# Nanobody design against Bizionia shikimate kinase

Target, shikimate kinase from Bizionia: MNIILLGYMTSGKSIIGQKLSQILEKPFQDLDDYIEIKENMSISDIFKTRGEIYFRKIESKHLSSFLQQKDVVMSLGGGTPCYGNNMALIKQQPDALSVYLNVSVAELGNRLFLNKASRPLVSHLVSQEEVTEFVGKHIFERLNFYNQANISVNGNKTPDEIVESIILKLV

Starting nanobody (numbered sequentially, not by an antibody scheme): QVQLQESGGGLVQPGGSLRLSCAASGSPFGKNLMGWYRQAPGKQREPVAISTTGGITGYAEPVKGRFTISRDNAQNKVYLQMNSLKPEDTAVYYCWLYNFSLRTNSWGQGTQVTVSS

All structures and binding outcomes here are computed, not measured.

## 1. I50Y

Problem: What happens when the nanobody's I50, in CDR2, becomes tyrosine?

Solution: Predicted binding is much weaker. I50 rests against the target's V171, while the mutant has no reliable modelled pose. A large aromatic ring may not fit where the compact aliphatic side chain does. The starting design stays.

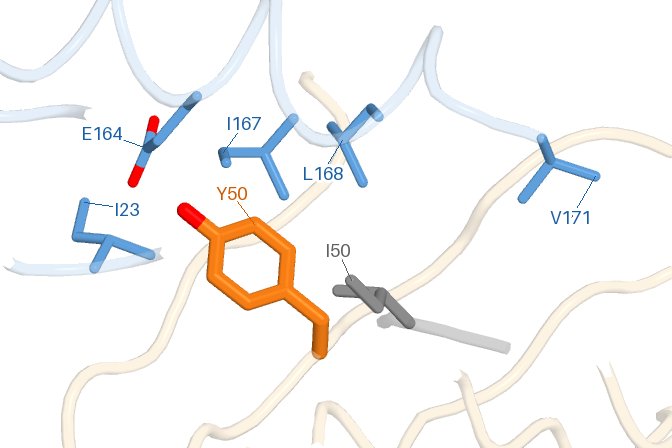
I50Y near the target's I167, L168 and V171, with the old side chain gray, the new one orange and target residues blue. The close-ups each come from a single predicted structure, whose polar contacts are dashed; some don't hold up in repeat predictions, and the text doesn't count them.

## 2. T52H

Problem: How does histidine fare in place of CDR2's T52?

Solution: It makes predicted binding much weaker and is dropped. T52 lies against the target's E164 and L168, but with histidine no convincing complex emerges. The polar ring is plausibly too bulky for this spot on the helix.

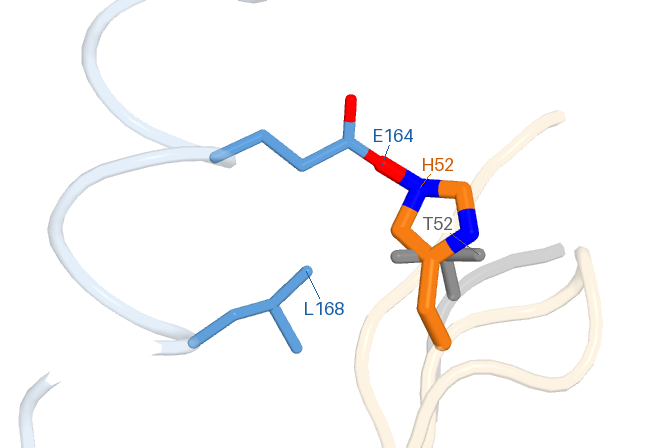
T52H beside the target's E164 and L168.

## 3. Y98L

Problem: Can leucine stand in for Y98 in CDR3?

Solution: Predicted binding is far weaker, so tyrosine stays. Y98 covers the target's I23, and the mutant cannot be placed with confidence. Leucine is hydrophobic too, which suggests that tyrosine's shape, reach or hydroxyl matters.

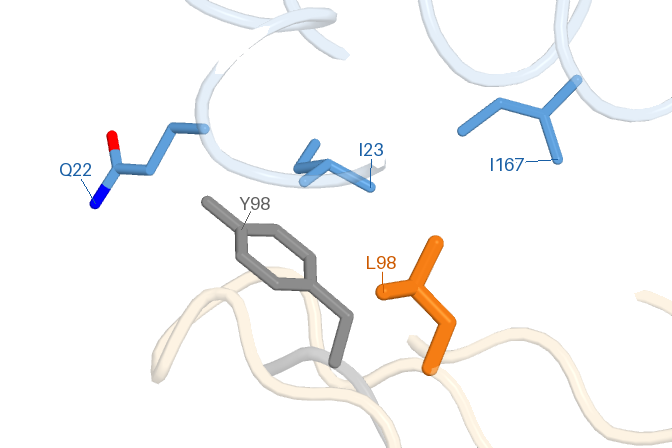
Y98L with the target's Q22, I23 and I167.

## 4. K31R

Problem: What does exchanging lysine for arginine in CDR1 do?

Solution: Predicted binding is about the same. Like K31, R31 forms a salt bridge with the target's E164, and it also touches E161. Elsewhere, the nanobody's R45 gains a salt bridge with the target's E25. Either positive side chain seems to suit the acidic patch, and the replacement is not kept.

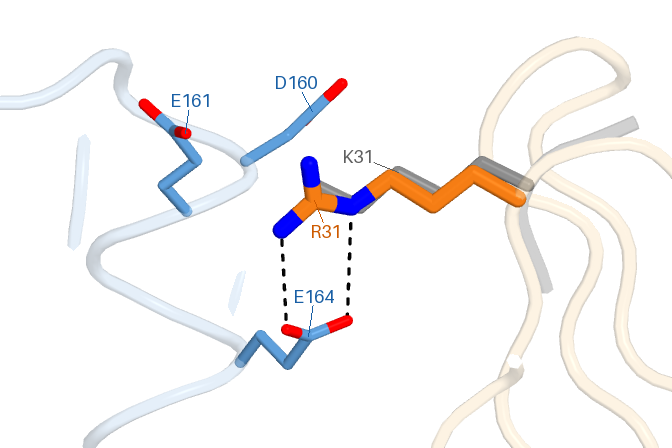
K31R near the target's D160, E161 and E164.

## 5. G58E + F100L

Problem: What follows from glutamate in CDR2 together with leucine in CDR3?

Solution: Predicted binding becomes much weaker, and neither is retained. Beforehand, G58 grazes the target's L168 and V171, and F100 leans on its D160. The mutant has no dependable pose. A charge beside hydrophobic residues or the loss of the ring could be responsible.

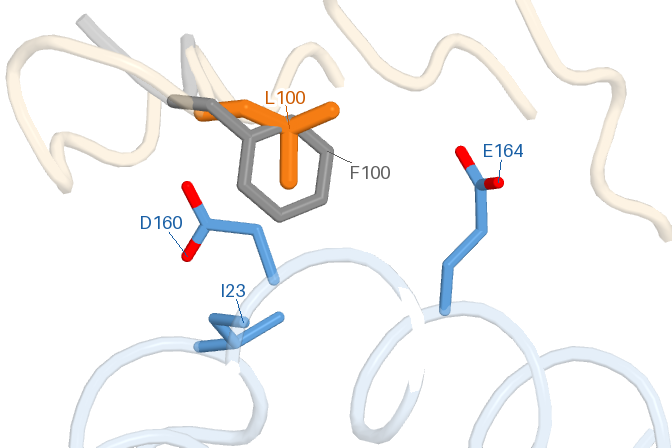
F100L overlaid on the earlier design's pose, with the target's I23, D160 and E164.

## 6. L33V + Y59F

Problem: How does the nanobody respond to trimming a side chain in both CDR1 and CDR2?

Solution: Much weaker binding is predicted, and both are discarded. L33 sits against the target's E164 and I167, while Y59 only brushes V171. The mutant's placement is uncertain. Valine may be too short, but the missing tyrosine hydroxyl cannot be ruled out.

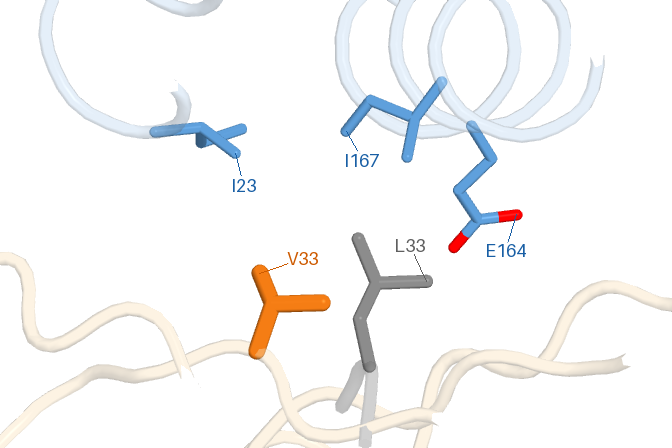
L33V with the target's I23, E164 and I167.

## 7. K31R + G58N

Problem: What if arginine in CDR1 is paired with asparagine in CDR2?

Solution: Predicted binding is essentially unchanged, so the starting design remains the best design so far. R31 again bridges to the target's E164 and touches E161. Unlike glycine, N58 hydrogen-bonds to the target's L168 backbone and presses against V171. The nanobody's F100 gains contact with E164, while its framework residue P47 loses V171. These shifts bring no net advantage.

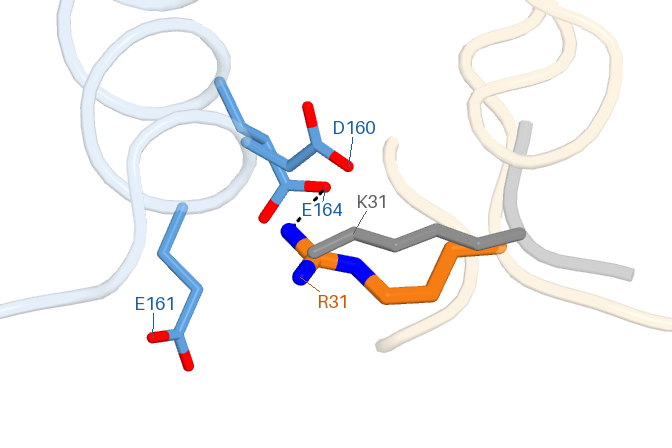
K31R alongside the target's D160, E161 and E164.

## 8. I50M + F100Y

Problem: What is the effect of methionine in CDR2 plus tyrosine in CDR3?

Solution: The pair gives far weaker predicted binding and is set aside. I50 normally meets the target's V171 and F100 its D160, but no trustworthy pose is found for the mutant. Methionine's flexibility or the added hydroxyl might disturb the fit, and the two cannot be separated here.

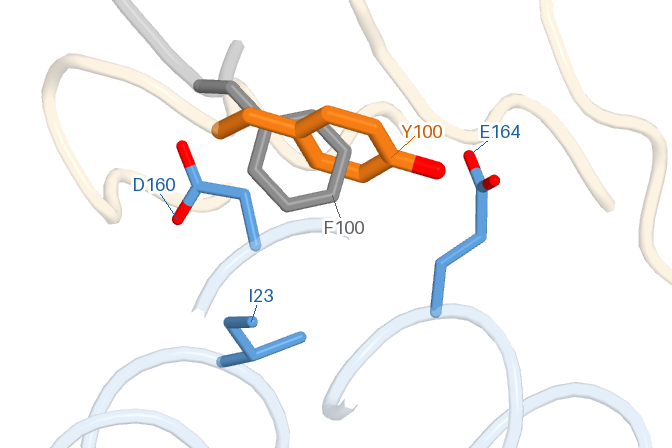
F100Y superimposed on the earlier design's pose, near the target's I23, D160 and E164.

## 9. T52V + G58N

Problem: How do valine and asparagine work together in CDR2?

Solution: Predicted binding is stronger, and this mutant becomes the best design so far. V52 keeps threonine's contacts with the target's E164 and L168, with a methyl in place of the hydroxyl. N58 hydrogen-bonds to the L168 backbone, where glycine made only glancing contact. The nanobody's L33 moves from the target's I167 to I23, and F100 picks up E164. This mutant alone cannot apportion the credit.

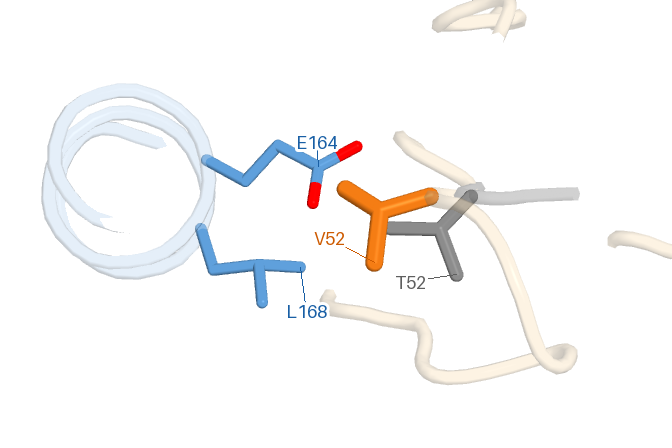
T52V against the target's E164 and L168.

## 10. N58S

Problem: Can the smaller serine replace the new asparagine in CDR2?

Solution: Predicted binding is much weaker, so N58 stays. S58 still hydrogen-bonds to the target's L168 backbone and even adds packing against that residue. The contacts do not explain the loss.

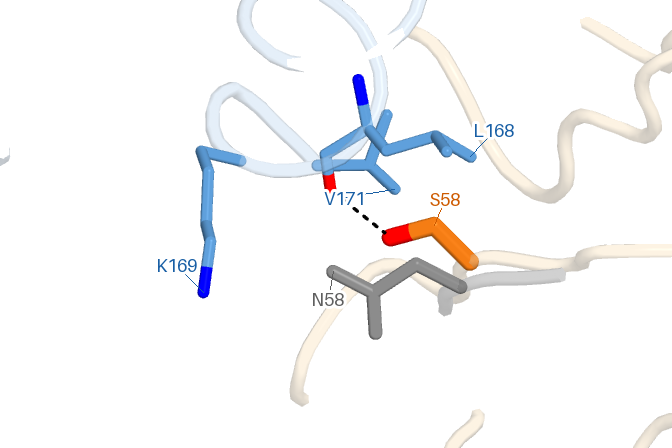
N58S near the target's L168, K169 and V171.

## 11. N58V + F100I

Problem: What do branched aliphatic side chains do at these CDR2 and CDR3 positions?

Solution: They leave predicted binding far weaker and are not adopted. Valine's side chain cannot make N58's hydrogen bond to the target's L168 backbone. Isoleucine lacks the flat ring that F100 lays across D160, V163 and E164. Either loss might explain why no clear pose emerges.

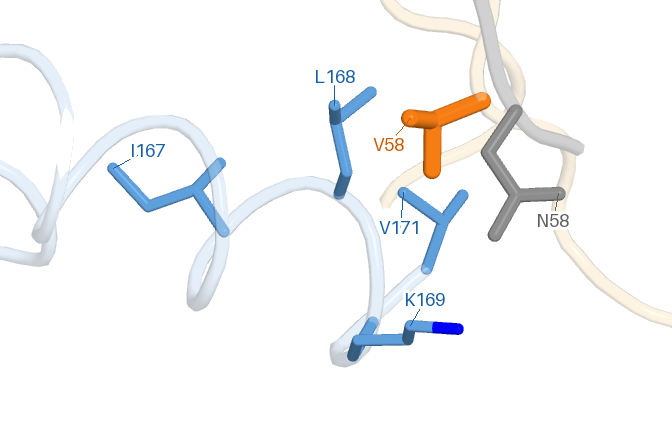
N58V laid onto the earlier design's pose, with the target's I167, L168, K169 and V171.

## 12. V52T

Problem: What happens if CDR2's position 52 returns to threonine while N58 remains?

Solution: Predicted binding is weaker, and valine is retained. Both side chains contact the target's E164 and L168. With threonine, the nanobody's K31 gains a salt bridge to E164, and L33 shifts from the target's I23 back to I167. This reversal isolates a benefit from V52, probably because a small, fully nonpolar side chain suits L168.

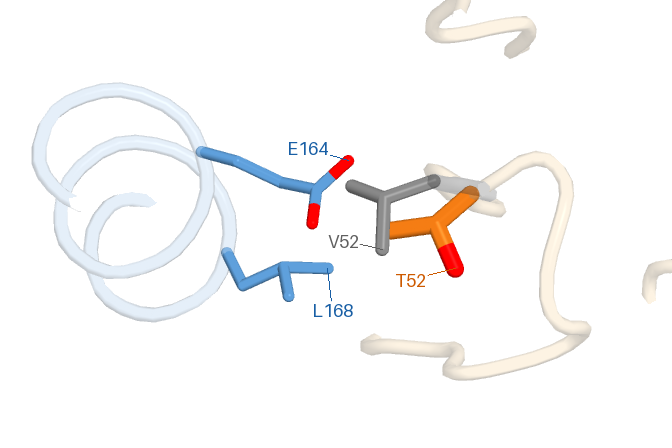
V52T beside the target's E164 and L168.

## 13. N58F + Y98N

Problem: What comes of adding a ring in CDR2 while removing one from CDR3?

Solution: Weaker binding is predicted, so neither replacement is kept. The nanobody adopts a different pose. F58 trades the hydrogen bond to the target's L168 backbone for packing on I23, V163, E164, I167 and L168. N98 makes no lasting contact, whereas Y98 covered I23. The new hydrophobic contacts apparently do not make up for the original arrangement.

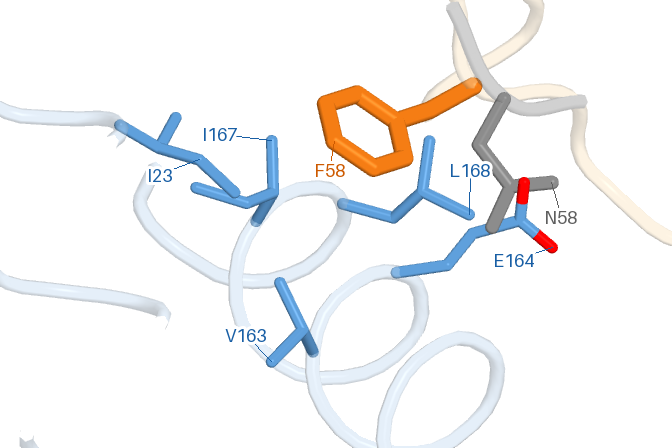
N58F with the old binder laid onto the new pose, near the target's I23, V163, E164, I167 and L168.

## 14. I50F

Problem: How does phenylalanine fare at position 50 in CDR2?

Solution: Predicted binding is much weaker, and isoleucine stays. I50's contact with the target's V171 gives way to a complex that cannot be modelled reliably. Since tyrosine fares similarly, the ring is a likelier obstacle than the hydroxyl.

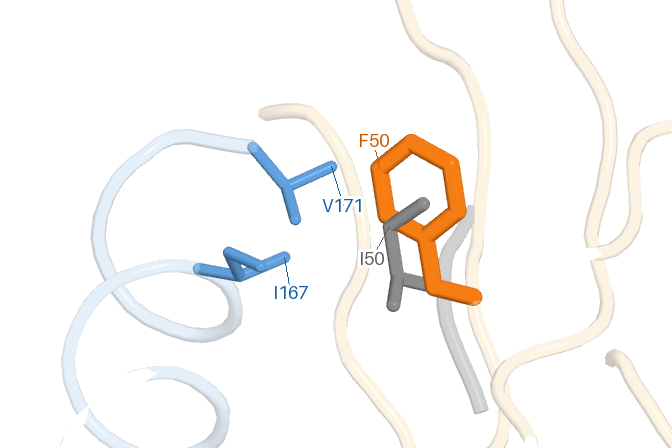
I50F overlaid on the earlier design's pose, with the target's I167 and V171.

## 15. I50N + T53Y

Problem: What results from asparagine and tyrosine at these CDR2 positions?

Solution: Far weaker predicted binding rules out the pair. Originally, I50 meets the target's V171 and T53 lightly touches E164. The mutant settles into no credible pose. Polar asparagine may suit V171 poorly, or tyrosine may crowd the helix.

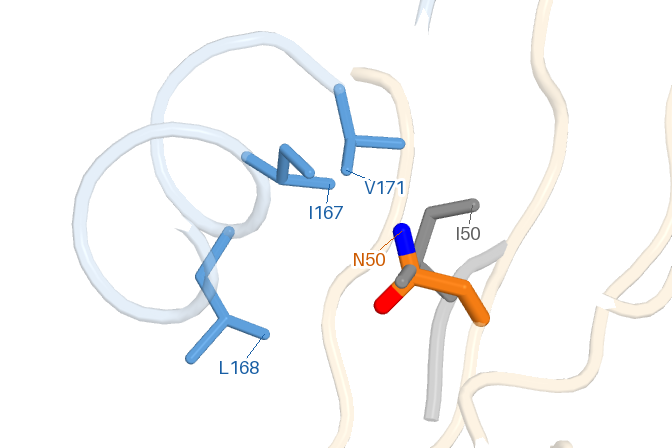
I50N superimposed on the earlier design's pose, near the target's I167, L168 and V171.

## 16. L33Y

Problem: What does tyrosine do in place of CDR1's L33?

Solution: Predicted binding is weaker, so it is not kept. Y33 retains leucine's contacts with the target's I23 and E164 and adds I167. The nanobody's N105 gains a hydrogen bond to the I23 backbone, but F100 loses D160 and E164. The larger ring may displace neighboring CDR3.

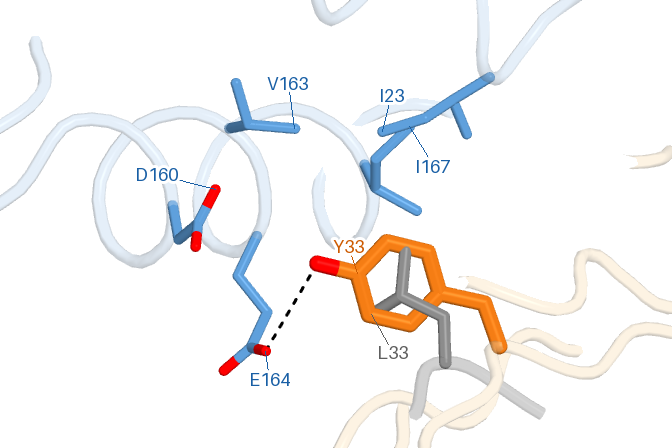
L33Y among the target's I23, D160, V163, E164 and I167.

## 17. L33I

Problem: How does leucine's isomer fare at the same CDR1 position?

Solution: Predicted binding is stronger, and the replacement is carried forward. L33 touches the target's I23 and E164, whereas I33 touches E164 and I167. Tyrosine also reaches I167, so that contact alone is no explanation. Isoleucine's shape probably fits the helix without extra bulk.

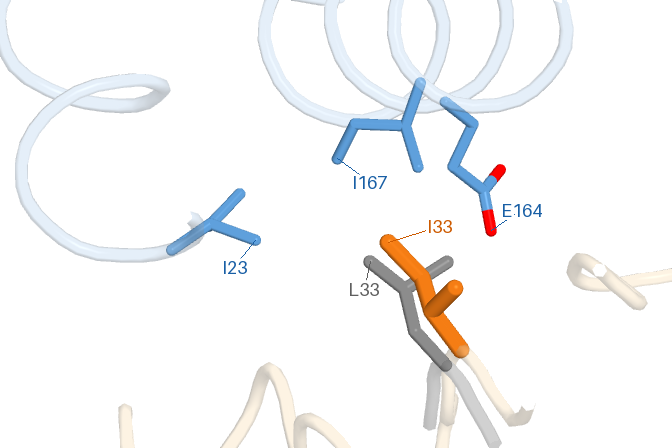
L33I with the target's I23, E164 and I167.

## The resulting design

The best design overall carries L33I + T52V + G58N. Its predicted binding is much stronger than the starting design's, and its modelled interface is moderately confident.

Final sequence: QVQLQESGGGLVQPGGSLRLSCAASGSPFGKNIMGWYRQAPGKQREPVAISVTGGITNYAEPVKGRFTISRDNAQNKVYLQMNSLKPEDTAVYYCWLYNFSLRTNSWGQGTQVTVSS

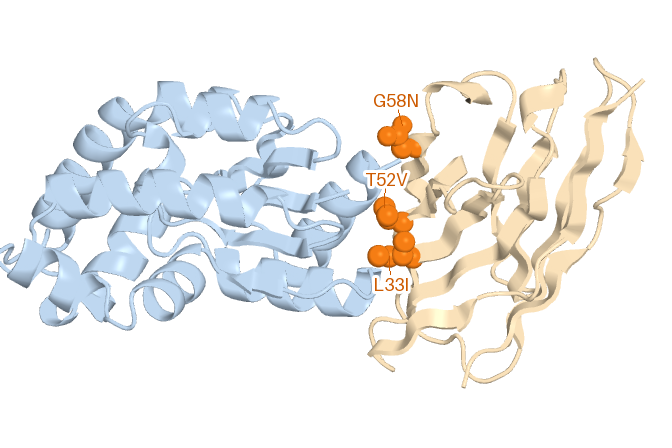
The whole final complex, with the target pale blue, the nanobody pale orange and side chains that differ from the start as orange spheres.

## What this target wants from a binder

The predictions favor close-fitting aliphatic side chains along the target's C-terminal helix and tail: I33 against E164 and I167, V52 against E164 and L168, and I50 against V171. The nanobody's P47 and I56 also contact V171 and L168 respectively, though neither is varied.

In CDR3, they favor keeping the aromatic side chains. Y98 joins the untested W96 on the target's I23, and F100 spans D160, V163 and E164, although F100 is only ever replaced alongside another residue.

Polar contacts complete the modelled interface. The nanobody's N58 hydrogen-bonds to the target's L168 backbone, T53 to E164, and R103 and N105 to Q22. K31 pairs with the target's D160 in the final design, and arginine there shows no advantage in earlier mutants.

The predictions argue against rings at binder positions 33, 50 and 52, leucine at 98, and serine at 58. They favor side chains of suitable size and shape, since added contacts alone repeatedly bring no predicted gain.